# Reshaping a minibinder for a Sphingobacterium NPCBM/NEW2 protein

The target is an NPCBM/NEW2 domain-containing protein from Sphingobacterium.

Target sequence: MKIYRKELYAHAPSLYKFKLAKKWRKLKIRAALCDGAQKPEGIQFIIHGNGKILSSYNVKPNEQHLFDIDVTDIDDLELFTQDQTGNNYNAWSIWCTPCLIK

Starting binder: QDLFDEDLEQLAKSLVYKQDGNKKVKEAKIISRKTENNKTKAVIKITTEDGESYAFAIIAERDN

The predicted pose of the binder on its target:
């Protein structure tokens, strides 16, 4: 089965790492929960740059959050999601279409 | 030529993915790209060590 999605699939806990190599100025990326996610308390979406938290947000069902972040001088980008209960059953989080801007 | 070819290849090669600490990327490749004006939309396919495949889009853009 082939799946082409616009989203980075990210069942919590999840980690995506990219090397930005200090070549980019801004990151725009949306955070959302899949329709079937059963986490009324939300899922934490955390963005690290060079080992430091750049931004974080707790996204709840039926909510979206747009991260619009300065990534100038960032080499190591990390996109991290985690549930808040220690039970990741149905912790379906997604990162929607990263946009990197020079 | 595409303004972002090397940049997008470097991003794809550098990709690390973990879910529940277990899934590891075997390969990440750009499988398509389309450039229009100042934007390139690239689709990256991730193949994990357990043989699963995911694809997602990333947009590279120059804000002049």

All structures and binding outcomes here are computed predictions, not measurements.

## The interface ends and the strands between

Would you expect D20->L + R62->Y to help the binder engage the target? No, predicted engagement seems unaffected. At binder position 20, leucine still rests against target P13 but loses a backbone hydrogen bond to it. At 62, tyrosine lies against target K102, removing a pairing of like charges. Gain and loss may cancel, and the starting design stays.

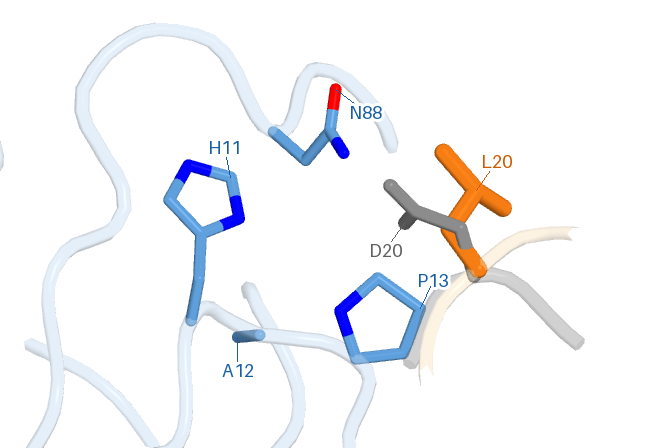
D20->L near target H11, P13 and N88, with the old side chain gray, the new one orange and target residues blue. Here and below, any dashes link polar atoms that lie close in one sampled model; the text goes by what most predictions agree on, which may be fewer bonds.

Can the D7->N + Q19->H variant out-bind the starting design? No, it is predicted to fall far short, with no reliable pose. Binder D7, in the helix, forms salt bridges with target K23 and K102, which neutral asparagine cannot reproduce. Binder Q19, in a loop, hydrogen-bonds to target H11. Either substitution could be responsible.

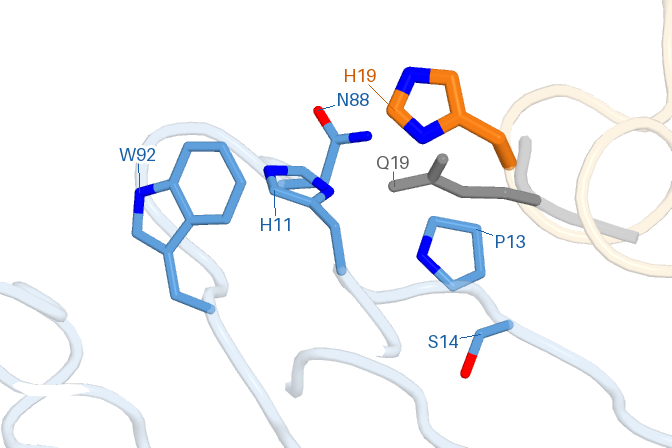
Q19->H near target H11, P13 and S14.

What is the expected affinity change for L15->Y + V16->F + A57->G + E61->N? A large decrease, and the binder's placement becomes uncertain. Originally, binder L15 touches target F18, V16 pairs its backbone with target K17, and E61 pairs with target L100 and K102. Binder A57 makes little contact. Glycine and asparagine generally favor strands less, so they might loosen the binder's fourth strand.

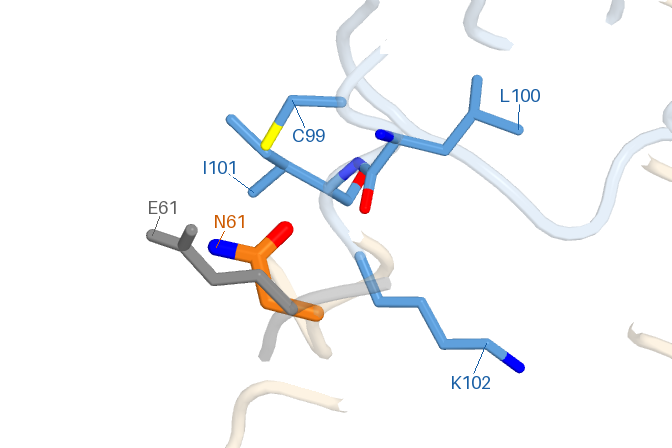
E61->N, overlaid on the earlier design's pose, near target C99, L100, I101 and K102.

Is V43->I + F56->R harmful or helpful to the complex? Harmful, the prediction says. Binder V43 touches target Y4, whereas isoleucine finds no steady contact. Binder F56, on the fourth strand, sits against target L8 and F18. Arginine keeps L8 and hydrogen-bonds to target Y16 but gives up F18, suggesting that a charge suits this nonpolar patch poorly.

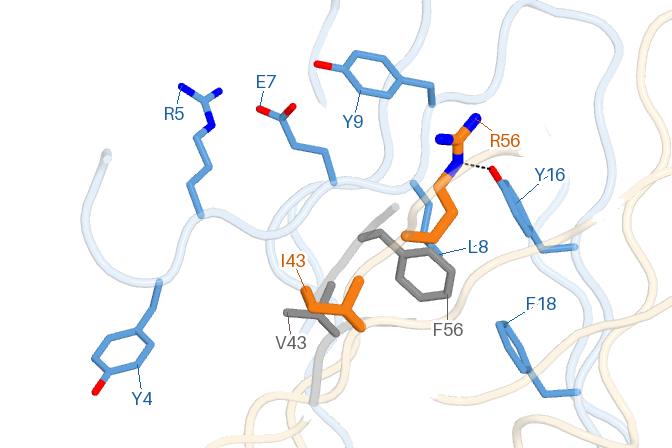
F56->R + V43->I among target Y4, L8, Y16 and F18.

## The helix and the first strand

Would you expect L11->M + Q19->Y + F56->Y + I59->F to improve engagement? No, it should hinder it severely, and no dependable complex emerges. Binder L11 normally nestles among target F18, L20, W24 and L100, while I59 lies against target T97 and C99. Their replacements remain hydrophobic, so shape may matter, although the changes to binder Q19 and F56 could equally be at fault.

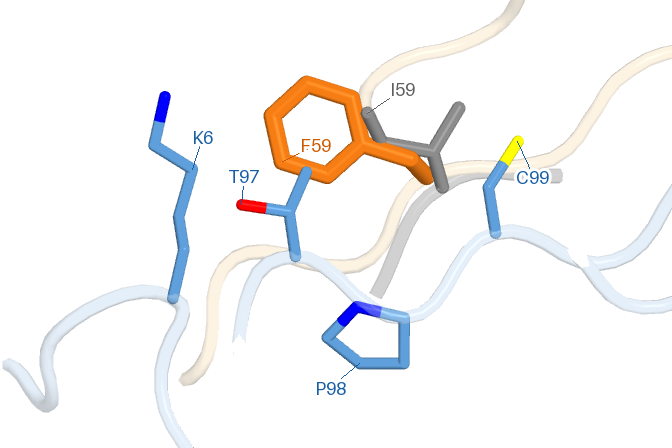
I59->F near target K6, T97, P98 and C99.

Can F4->W + L11->K + V16->Q + Y17->L out-bind the best design so far? No, it is predicted to bind far more weakly, without a settled pose. Lysine at binder position 11 would put a charge in a hydrophobic cluster flanked by target lysines. The other substitutions alter residues touching the target too: F4 at W24 and K102, V16 at K17, and Y17 at Y16.

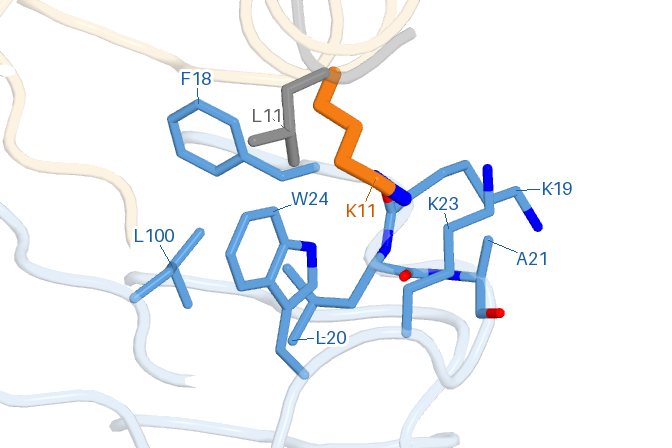
L11->K, overlaid on the earlier design's pose, near target F18, L20, K23, W24 and L100.

What affinity change is expected for Q10->E + Y17->M + K18->T + Y54->E? None to speak of, so none is kept. Binder E10 trades contacts with target K19 for a salt bridge to K23. On the binder's first strand, M17 still touches target Y16, and T18 keeps the backbone bond to target L15 but loses the packing. Binder position 54 remains peripheral.

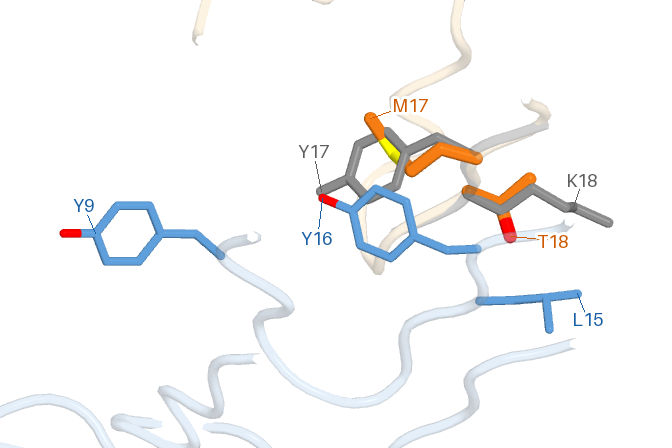
K18->T + Y17->M near target Y9, L15 and Y16.

Is Y17->M + A60->L harmful or helpful? It is predicted to be helpful, and this variant becomes the best design so far. Methionine preserves the contact with target Y16. On the fourth strand, alanine reaches only target W24, while leucine also reaches L100, plausibly filling that hydrophobic patch better. Binder L11 loses W24, and binder Q19 gains contacts with target Y9 and S14. Since Y17->M also appeared in a tie, A60->L is the likelier contributor, though it is not tested alone.

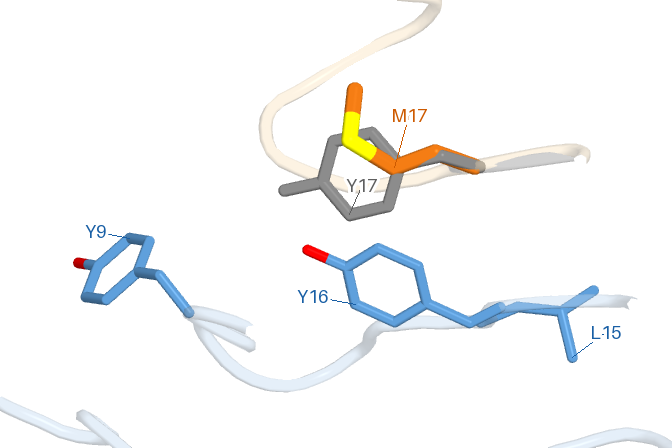
Y17->M near target Y9, L15 and Y16.

## The fourth strand and its neighbors

Would you expect Q19->R + I46->K + I59->V + L60->R to help engagement? No, it should be much poorer, and the model cannot place the binder with confidence. Arginine at 60 would bring charge to target W24 and L100. Arginine at 19 may disturb glutamine's hydrogen bonds to target Y9, H11 and Y16. Valine shortens the side chain facing target T97, while binder I46 only grazes the target.

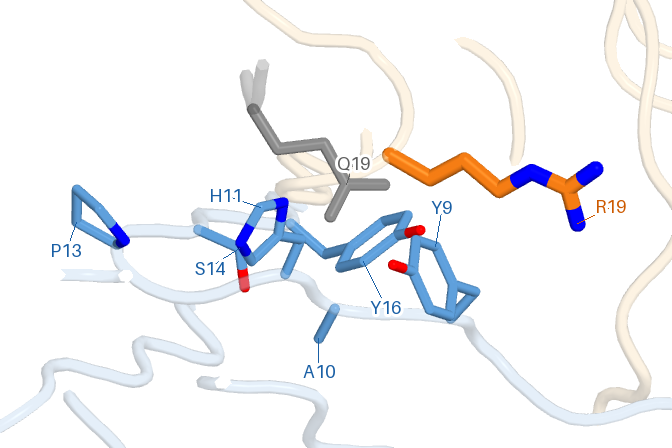
Q19->R, overlaid on the earlier design's pose, near target Y9, H11, S14 and Y16.

Can F4->Y + L15->R + L60->M + E61->K out-bind the best design so far? No, it falls well short in the prediction. Binder Y4 loses target K102, R15 leaves target F18 and bonds to K17's backbone, and M60 loses target L100. Binder K61 keeps its strand pairing and adds target C99. Thinner hydrophobic packing may explain the drop, along with added positive charge facing a lysine-rich surface.

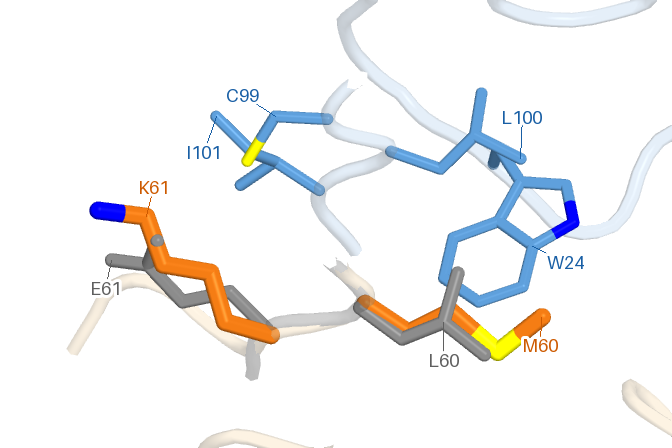
E61->K + L60->M near target W24, C99, L100 and I101.

What is the expected affinity change for S14->I + A55->V + L60->I + R62->I? A steep decrease, with no trustworthy pose. Binder S14 hydrogen-bonds to the backbone of target K19, which an isoleucine side chain cannot do. Branching at 60 could also spoil the fit against target W24 and L100. Binder A55 and R62 make only marginal contact beforehand.

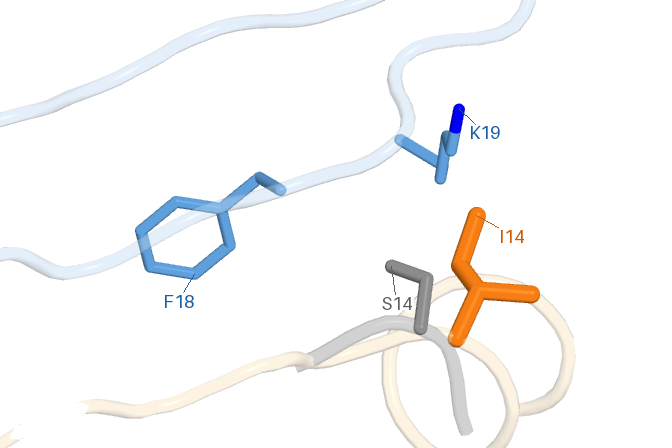
S14->I near target F18 and K19.

Is F4->L + Y54->F + A55->G + F56->W harmful or helpful? Very harmful, by prediction, and the pose is unresolved. Tryptophan may be too large for the space binder F56 occupies against target E7, L8 and F18. Leucine removes a ring beside target W24. Binder positions 54 and 55 contribute little contact, though glycine could destabilize their strand.

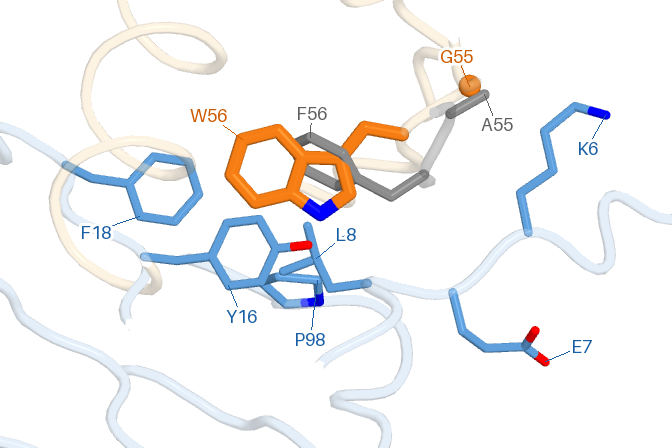
F56->W + A55->G, overlaid on the earlier design's pose, near target E7, L8, F18 and P98.

Would you expect V16->N + A57->H + E61->I + D63->E to help engagement? Yes, it should, and this variant becomes the best design so far. Where alanine made only glancing contact, binder H57 hydrogen-bonds to target E7 and touches T97. Binder I61 adds target C99 to its contact with I101, and the longer E63 forms a salt bridge with target R25. Binder N16 retains the backbone bond to target K17 but loses the packing, while binder S53 gains a backbone bond to target I3. A more fully engaged fourth strand is a plausible explanation, but no single substitution can be credited.

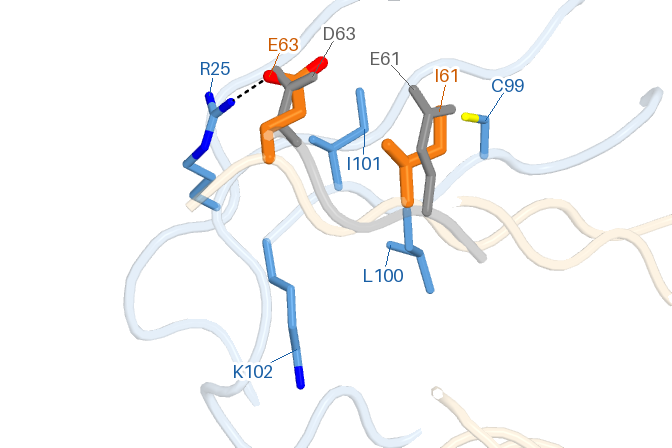
E61->I + D63->E near target R25, C99, I101 and K102.

## The loop at binder position 19 and the strand pairing

Can L15->I + Q19->I + I59->V + E63->K out-bind the best design so far? No, it is predicted to trail badly. Binder I15 keeps target F18, but I19 replaces hydrogen bonds to target Y9, H11 and S14 with packing alone. Binder V59 no longer reaches target T97, and K63 forfeits the salt bridge to target R25. Binder S53 also comes unpaired from target I3 and R5, so the losses span the interface.

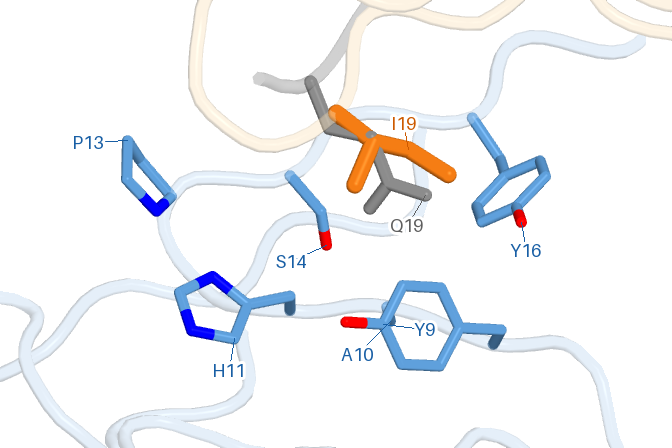
Q19->I near target Y9, H11, S14 and Y16.

What affinity change is expected for M17->H + S53->T? A decrease. Binder H17 stays against target Y16 and hydrogen-bonds to target S14, while binder Q19 loses its bonds to S14 and Y9, perhaps through competition. Binder S53 pairs with target I3 and R5 and touches Y4, but threonine merely brushes target K2. Threonine usually suits strands, so why the pairing fails is unclear.

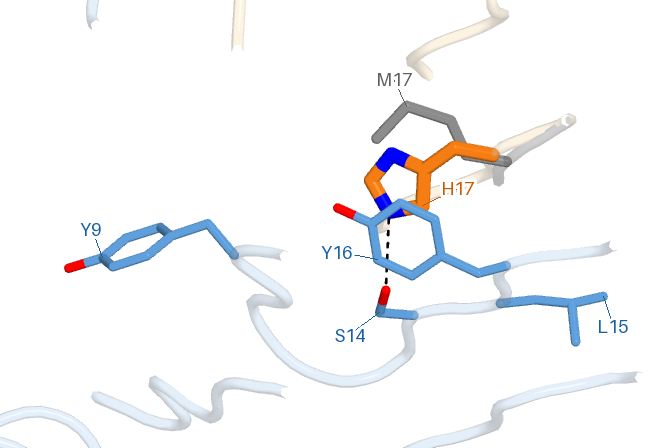
M17->H near target Y9, S14, L15 and Y16.

Is L11->D + K18->V + Q19->I + I59->M harmful or helpful? It is predicted to be strongly harmful, and the pose shifts. Binder D11 leaves target L100 for W24 and salt bridges with K23 and K102. Binder V18 pairs with target K17 instead of L15, I19 loses glutamine's hydrogen bonds, and M59 loses target T97. The new salt bridges apparently cannot compensate for the displaced first strand and lost contacts.

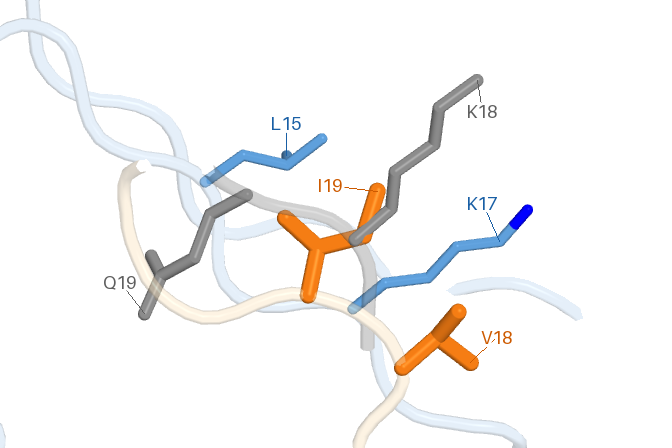
Q19->I + K18->V near target L15 and K17, with the old binder overlaid on the new pose.

## What this target wants from a binder

The best design overall carries V16->N + Y17->M + A57->H + A60->L + E61->I + D63->E. It is predicted to bind far better than the starting design, with a confidently modelled interface.

Final binder: QDLFDEDLEQLAKSLNMKQDGNKKVKEAKIISRKTENNKTKAVIKITTEDGESYAFHIILIREN

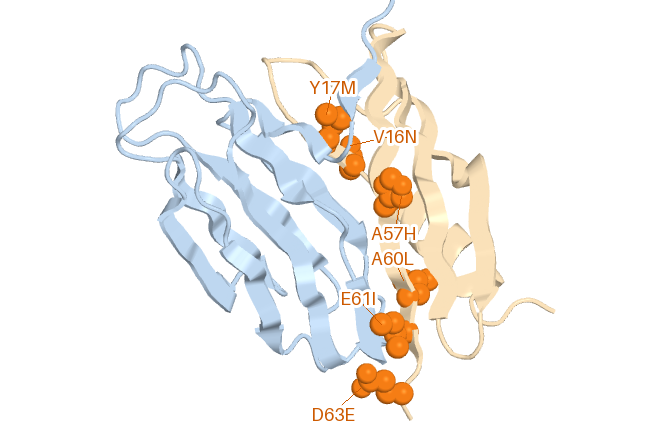
The final complex, with the target pale blue, the binder pale orange and side chains that differ from the start as orange spheres.

The predictions favor backbone pairing along two stretches: binder 16 and 18 with target K17 and L15, and binder 53 through 63 with target I3, R5, E7, P98, L100 and K102.

They favor well-fitted hydrophobic side chains on the binder: F4, L11 and L60 around target W24 and L100, L15 and F56 against target F18, and I59 and I61 along target T97, C99 and I101. Around these, they favor acids at binder 7 and 63 facing target K23, K102 and R25, and hydrogen-bonding side chains at 14, 19 and 57, namely serine, glutamine and histidine. Binder positions 10, 18, 20, 54 and 62 appear more tolerant.

The predictions argue against charges at binder 11, 15, 56 or 60, removing the acids at 7 or 63, and replacing Q19, S53 or I59. Because every variant combines substitutions, these preferences are inferences rather than isolated effects.